Side-chain choices in a minibinder for 7-carboxy-7-deazaguanine synthase

The target is bacterial 7-carboxy-7-deazaguanine synthase. Its site is a largely helical surface, where a hydrophobic patch lies between charged residues and beside a few loop positions.

Target sequence: MIKINEIFYSLQGESVYAGLPCIFVRLTGCNLRCSWCDTEYSFYNGDYLTLNEIEKKIKSFPSKLVEFTGGEPMLGYEKIKPLIDSLLSEGYTILMETNGTISIKNLDKRVVKIVDYKTVSSGESGKFLLENLKFLDKKDQIKFVVSTKEDFEDLLLFYGSNRENIKCEMLISKVGNSELTHEEIAKMIIDSKINFRYQVQLHKIIWGDKSGV

Starting binder, 93 residues: MSEEELKAEYGGQVKELKKLRKKARAEHRKIIKNGRLKLVLKVFHGYRRGNRRVINRVKSKEGRKYLRRKASELSAKLLKDLRAMIEEYRAAQ

Here is the predicted structure of the unmutated complex.
Amino acid sequence: MIKINEIFYSLQGESVYAGLPCIFVRLTGCNLRCSWCDTEYSFYNGDYLTLNEIEKKIKSFPSKLVEFTGGEPMLGYEKIKPLIDSLLSEGYTILMETNGTISIKNLDKRVVKIVDYKTVSSGESGKFLLENLKFLDKKDQIKFVVSTKEDFEDLLLFYGSNRENIKCEMLISKVGNSELTHEEIAKMIIDSKINFRYQVQLHKIIWGDKSGV
Amino acid sequence: MSEEELKAEYGGQVKELKKLRKKARAEHRKIIKNGRLKLVLKVFHGYRRGNRRVINRVKSKEGRKYLRRKASELSAKLLKDLRAMIEEYRAAQ
Repeated sequence: MIKINEIFYSLQGESVYAGLPCIFVRLTGCNLRCSWCDTEYSFYNGDYLTLNEIEKKIKSFPSKLVEFTGGEPMLGYEKIKPLIDSLLSEGYTILMETNGTISIKNLDKRVVKIVDYKTVSSGESGKFLLENLKFLDKKDQIKFVVSTKEDFEDLLLFYGSNRENIKCEMLISKVGNSELTHEEIAKMIIDSKINFRYQVQLHKIIWGDKSGV
Repeated sequence: MSEEELKAEYGGQVKELKKLRKKARAEHRKIIKNGRLKLVLKVFHGYRRGNRRVINRVKSKEGRKYLRRKASELSAKLLKDLRAMIEEYRAAQ
């Protein structure tokens, strides 16, 4: 039994998979309380489902692209792992979105890892496990969500002090009500001369701030 | 309160934040010169915890908001300096 906030089918709005139809499995519970969290409704709310019930819901949709997210899905990884293993063996593409504060050492290498490095304005910075970098490869991604100039300088420091160990894509997104504009962030990326990908959250353009989409 | 009134009221705390930045910069210069780059983020977040302690002693919500803005400005400047120090170290290798 795993507490699940929601399972839904929509378009992936982020990552290198942006624009593809995707099944989202949002696990309940998070170990962080980021100031800009747009999924606060998943901290406590949800239903207890068996792995079989989760699998049935996933298979009711016409996609083999599934994202496990939350809260923080790594809190429940050992319980969800058998389902993930089964889906992988059936040719599913599995995405895991995690905040990087829990070890991903045991996360199956076939899972595409999307790691959200919490910048200083989140109020939760400094908790990222640098050893997680070992387990990220070309298919994986580190995401940086920025609101302030300090956030951008934080991610630049992270890159500059760890760049030999970063083997994955690096994506930068703007917080919806951030101090910085899209143009300001884009210029900062260009001026950095670092191969960051700027990511506009596609689902925010399509649906606005609606949840469960 | 106006910017000038906030500056007059909280100038002492801004001075403490500047002192914390100066100390953090010196500590970072030492660890970067020794090539201990994986400690850079740890020392930076320790500096940020020091800032939070200065800010949290202030009872006024408006005062804390002002000081958080000042700390963010100082922190951004420190981060730029640290990046430059890392590039200097790497270029010398």

The binder's second helix lays Val40, Leu41 and Phe44 against target Leu157, while its third helix runs from target Glu150 to Glu164. All structures and binding outcomes here are computed, not measured. Each step is compared with the parent sequence, the best design so far.

The first step makes S72K and R90F, and predicted affinity worsens. In the parent sequence, Ser72 hydrogen-bonds to target Glu150, while Arg90 bonds to the target's Gly160 backbone and forms a salt bridge with Glu164. Phenylalanine can replace neither arginine bond, a plausible cost, but the variant has no reliable pose to confirm it.

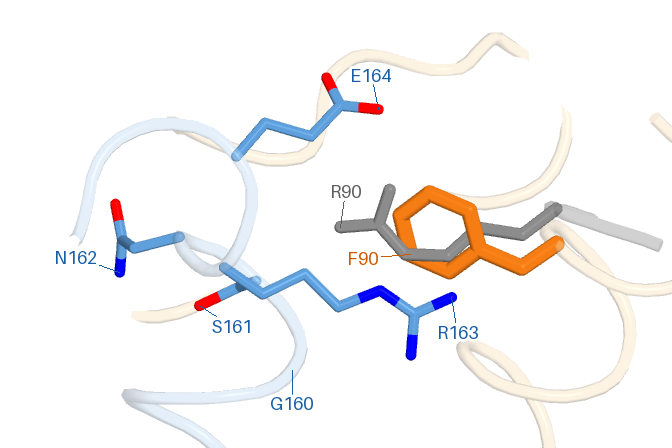
R90F, with the old side chain gray, the new one orange and target Gly160 through Glu164 blue. Throughout, dashed lines are the polar contacts of just the one model drawn; the description keeps to bonds found in a majority of the models.

Adding E87Y and R90Y should make binding much weaker. These third-helix mutations remove the charges that pair with target Arg163 and Glu164. Tyrosine probably cannot compensate, though its own contacts are uncertain.

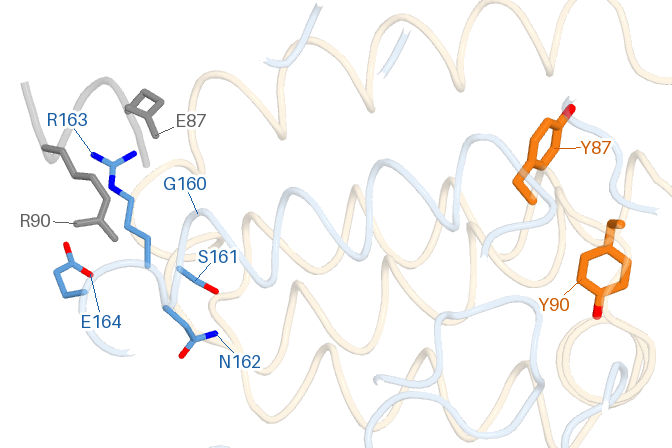
E87Y and R90Y, overlaid on the parent pose near target Gly160 through Glu164.

With R48A and S72E, the binder is predicted to bind less tightly. On the second helix, Ala48 gives up a salt bridge to target Glu150 and most contact with Val120. Binder Glu72 loses serine's bond to Glu150 and sits near target Glu179, where like charges may repel.

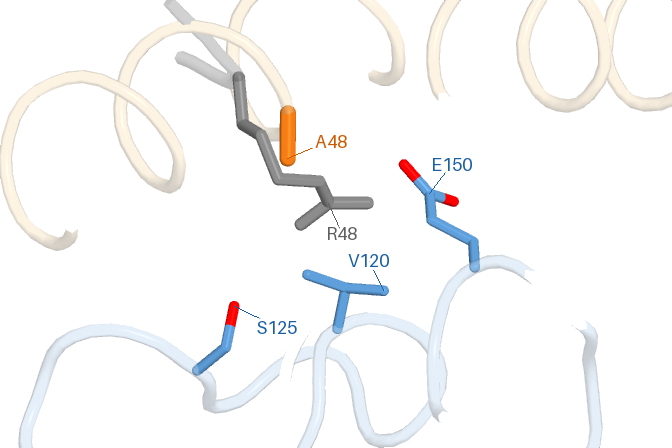
R48A beside target Val120, Ser125 and Glu150.

When R48A and R83L are introduced, the modeled complex is far tighter, and both enter the parent sequence. Ala48 rests against target Val120, while Leu83, on the third helix, only grazes target Leu156, Leu157 and Gly160. Binder Phe44 gains packing on target Asp154, and binder His45 and Arg52 gain hydrogen bonds to target Tyr117 and the Val120 backbone, respectively. Shedding two long arginines may let the helices settle better, but neither mutation is tested alone.

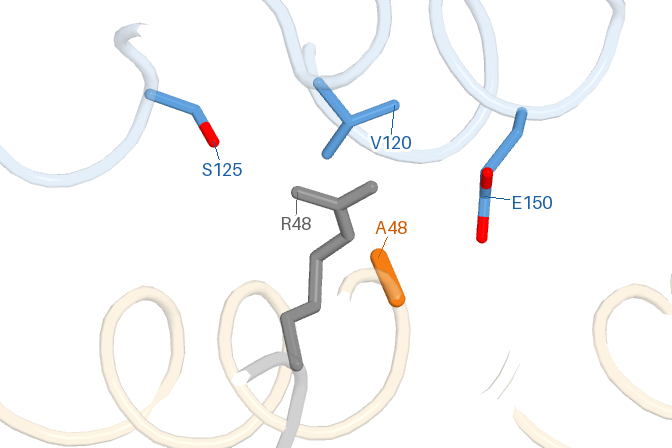
R48A with target Val120, Ser125 and Glu150.

Next come R49S and R90D, which are expected to impair binding. Binder Ser49 loses a marginal contact with target Ser125. Asp90 forms a salt bridge to target Arg163, but binder Glu87 loses its own, and the old links to target Gly160 and Glu164 disappear. The new charge pair seems a poor exchange.

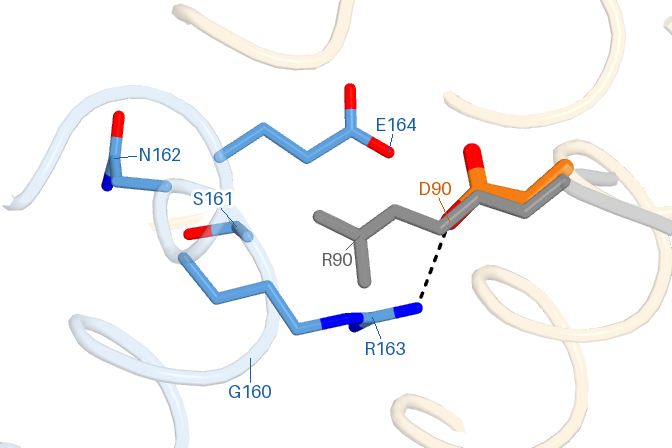
R90D near target Gly160, Arg163 and Glu164.

For L37E and L41H, computed affinity falls sharply. Binder position 37 skims target Ser161 either way. His41 keeps target Phe158 but leaves Leu157 for Tyr117 and Leu130, and binder Arg90 loses its salt bridge. Despite new contacts from neighboring lysines, a polar ring may be ill suited to this hydrophobic spot.

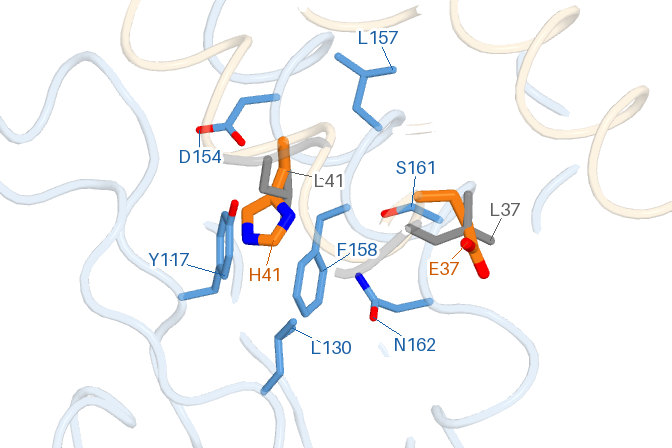
L37E and L41H among target Tyr117, Leu130, Leu157, Phe158 and Ser161.

Adding R49N and L79F should weaken binding greatly. Asn49 stays at the fringe of target Ser125, and Phe79 meets the same target residues as leucine: Glu153, Leu156 and Leu157. However, binder Val40 and Ile86 leave target Ser161, and Ala76 loses a backbone hydrogen bond to target Glu153. The larger ring may prop the binder away.

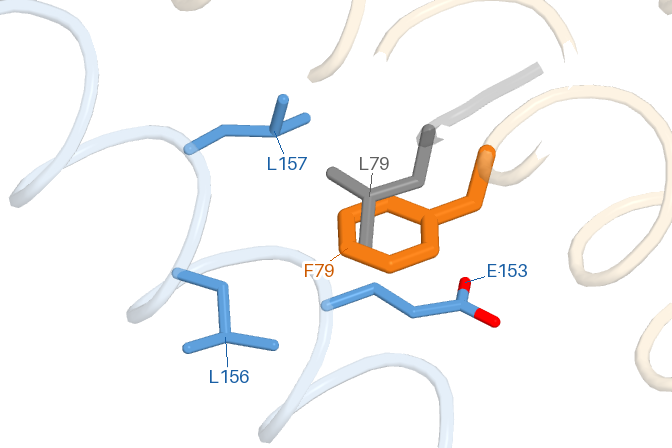
L79F against target Glu153, Leu156 and Leu157.

With H45K and S72F, the binder is expected to hold far less tightly. Its Ser72 is now peripheral, but His45 hydrogen-bonds to target Tyr117, Asp154 and the Gly126 backbone. Flexible lysine is unlikely to copy the ring's bonding geometry, although the variant cannot be placed with confidence.

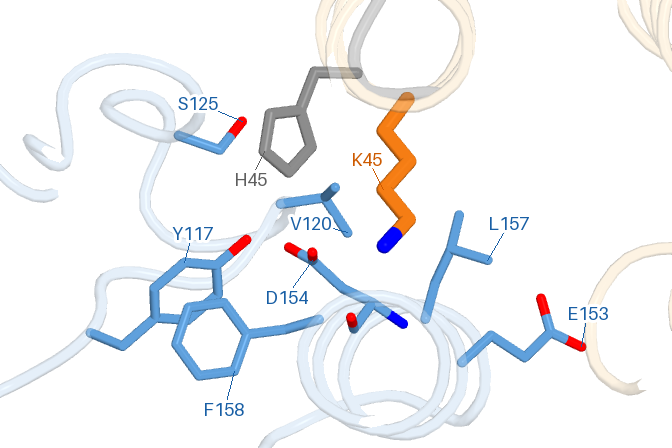
H45K, overlaid on the parent pose near target Tyr117, Ser125 and Asp154.

When H45N and R90Y are introduced, the predicted complex is far weaker. The mutations replace the binder's hydrogen-bonding partners for both target Gly126 and Gly160. No dependable pose emerges, so their separate costs are unknown.

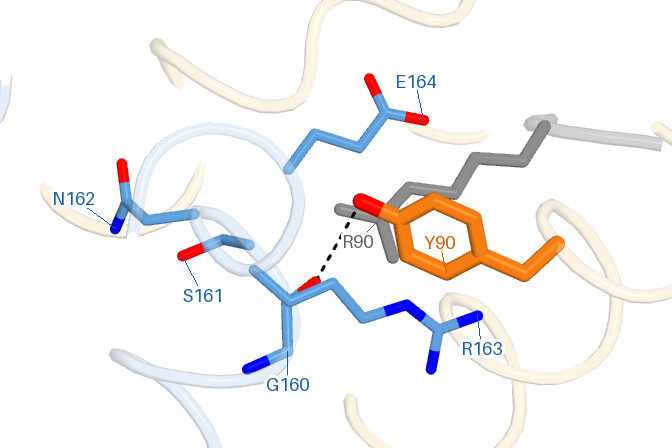
R90Y beside target Gly160, Arg163 and Glu164.

The pair modeled next is L82F and I86L, and it appears to impair binding severely. In the parent sequence, Leu82 covers target Leu157 and Ile86 lies over target Gly160 and Ser161. Extra bulk may crowd this face of the third helix, but the new arrangement is unresolved.

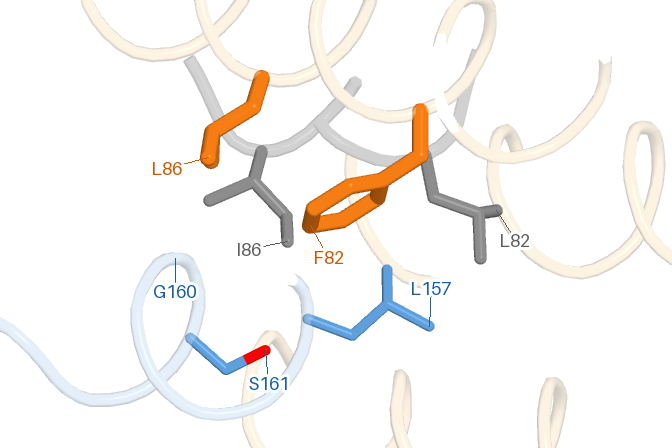
L82F and I86L with target Leu157, Gly160 and Ser161.

L79M and I86Y lower the predicted affinity. Both binder positions keep their target partners, around Leu157 and Gly160 respectively, while binder Val40 loses target Ser161. Longer side chains may shift the fit, though the contacts explain little.

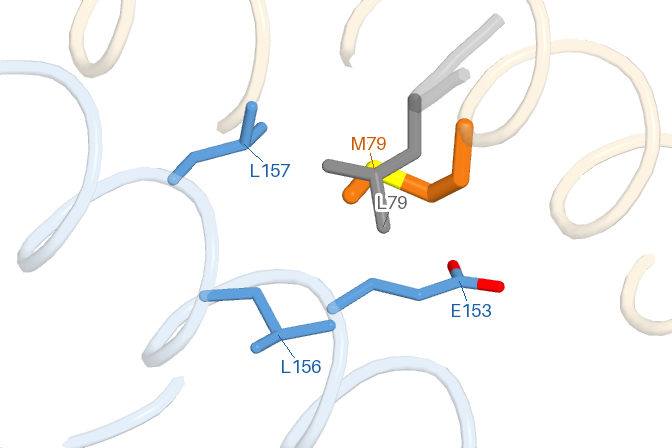
L79M against target Glu153, Leu156 and Leu157.

Adding F44Y and R68Y should make binding weaker. Binder Tyr44 keeps target Asp154 and Leu157 but swaps packing on Glu153 for a hydrogen bond. Tyr68 loses a faint contact with target Glu179. The new bond may not repay the cost of taking a hydroxyl out of water.

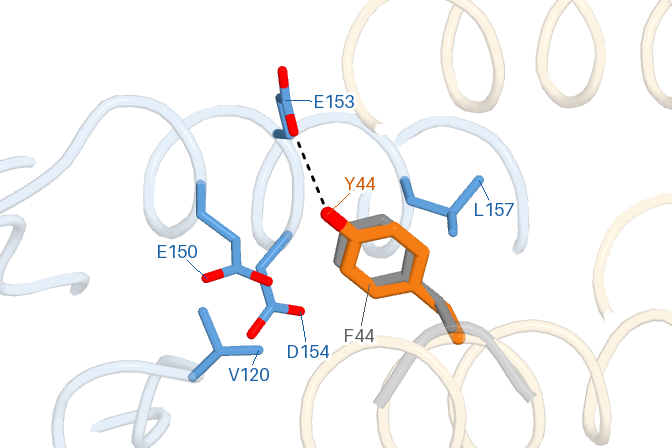
F44Y beside target Glu153, Asp154 and Leu157.

With H45S and R68N, modeled binding is far weaker. Binder Asn68 remains marginal, while Ser45 bonds to target Ser125 in place of histidine's wider network. Binder Asn51 and Arg52 pick up target Glu150, but Arg90 loses its bridge to target Glu164. Serine is probably too short to stand in for the ring.

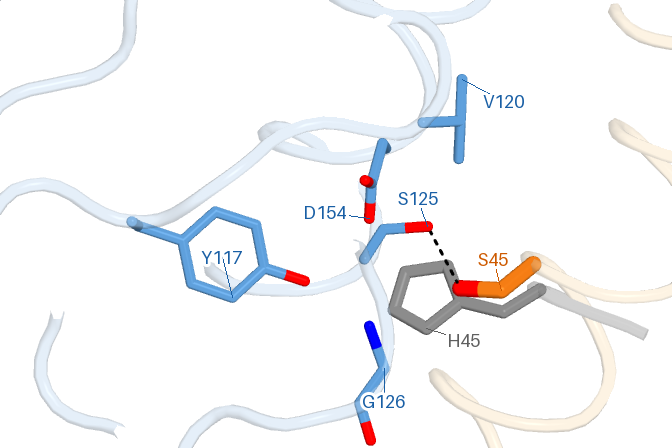
H45S among target Tyr117, Ser125, Gly126 and Asp154.

When S75A and R90D are introduced, the complex is expected to be much weaker. Ala75 lacks the hydroxyl that bonds to target Glu153, and Asp90 reverses the charge facing target Glu164. Both could matter, but the pose is too uncertain to say.

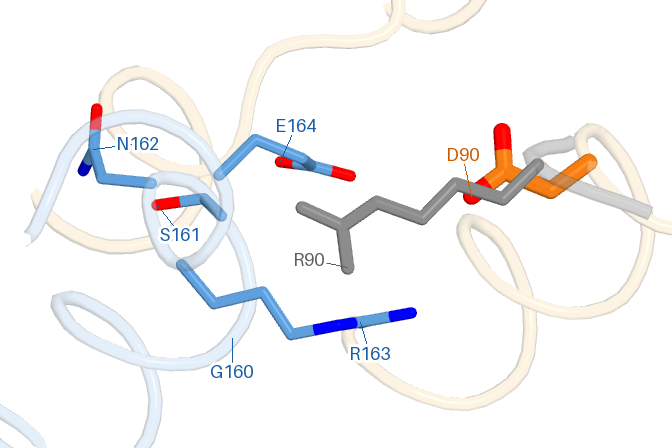
R90D, overlaid on the parent pose near target Gly160 through Glu164.

What is modeled next is L79V with L82V, which appears to enhance binding, so both join the parent sequence. The valines retain target Leu157. Val79 lets go of target Leu156, while binder Leu83 now sits against both target leucines. Smaller hydrophobic side chains may allow the third helix to approach more closely.

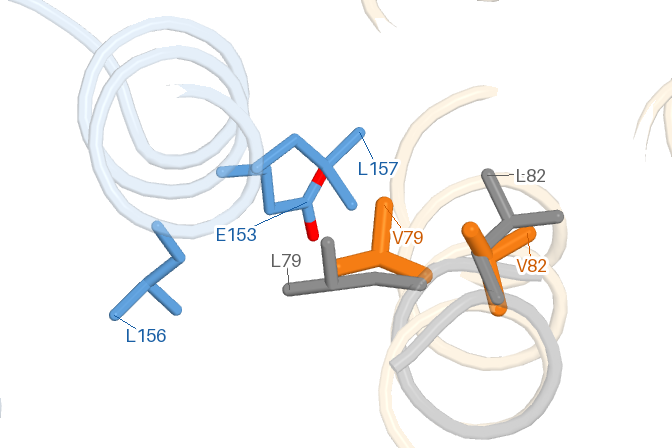
L79V and L82V against target Glu153, Leu156 and Leu157.

For K38D and S75R, predicted affinity improves, and both are carried forward. Binder Arg75 replaces serine's hydrogen bond with a salt bridge to target Glu153 and also lies against Glu150, a sensible match for this acidic patch. Asp38 has less contact with target Leu130 than lysine did. The gain comes despite binder Val40, His45 and Ala48 losing contacts with target Leu157, Tyr117 and Val120, respectively.

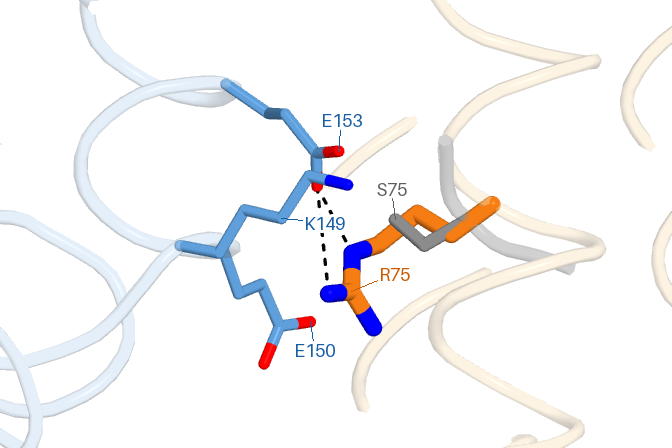
S75R near target Lys149, Glu150 and Glu153.

Adding R75S and I86L should leave binding about the same, and the parent sequence stays. Ser75 again hydrogen-bonds to target Glu153, His45 regains target Tyr117, and Leu86 covers target Gly160 and Ser161 as isoleucine does. Arg75 thus seems dispensable in this combination. Tolerance of Leu86 also points to Phe82 as the likelier problem in their earlier pairing, though the background differs.

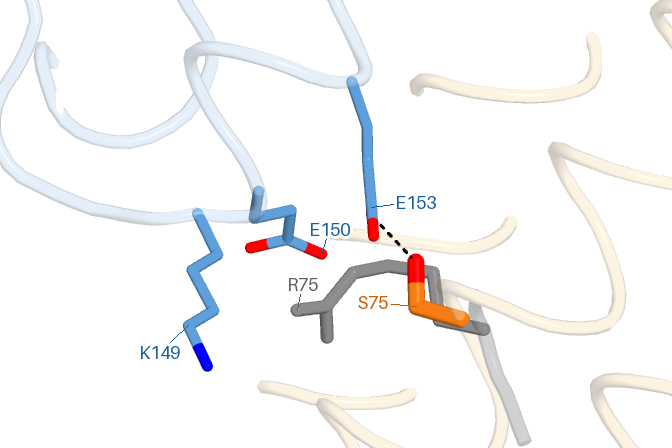
R75S near target Lys149, Glu150 and Glu153.

The best design carries K38D, R48A, S75R, L79V, L82V and R83L. It is predicted to bind far better than the start, with a confidently modeled interface.

Final sequence: MSEEELKAEYGGQVKELKKLRKKARAEHRKIIKNGRLDLVLKVFHGYARGNRRVINRVKSKEGRKYLRRKASELRAKLVKDVLAMIEEYRAAQ

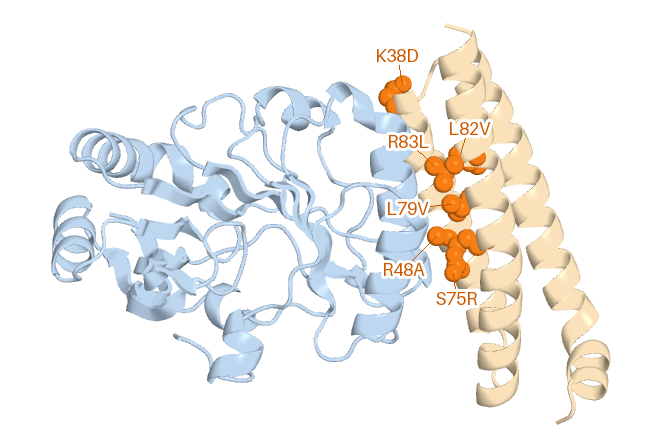
The final complex, with the target pale blue, the binder pale orange and the mutated side chains as orange spheres.

For this target, the predictions favor hydrophobic cover around Leu157, supplied by binder Leu41, Phe44, Val79, Val82 and Leu83, with isoleucine or leucine at 86 over target Gly160 and Ser161. They favor polar anchors on either side: binder His45 between target Asp154 and the Ser125 loop, and binder Glu87 and Arg90 opposite target Arg163 and Glu164. Binder position 75 suits arginine or serine, both able to bond to target Glu153, and alanine suits 48 when accompanied by Leu83.

The predictions disfavor replacing the binder's His45 or Arg90, enlarging 79 or 82, putting an aromatic ring at 86, and adding polarity at 41 or 44. Because all mutations come in pairs, these preferences are inferences, firmest where several variants agree.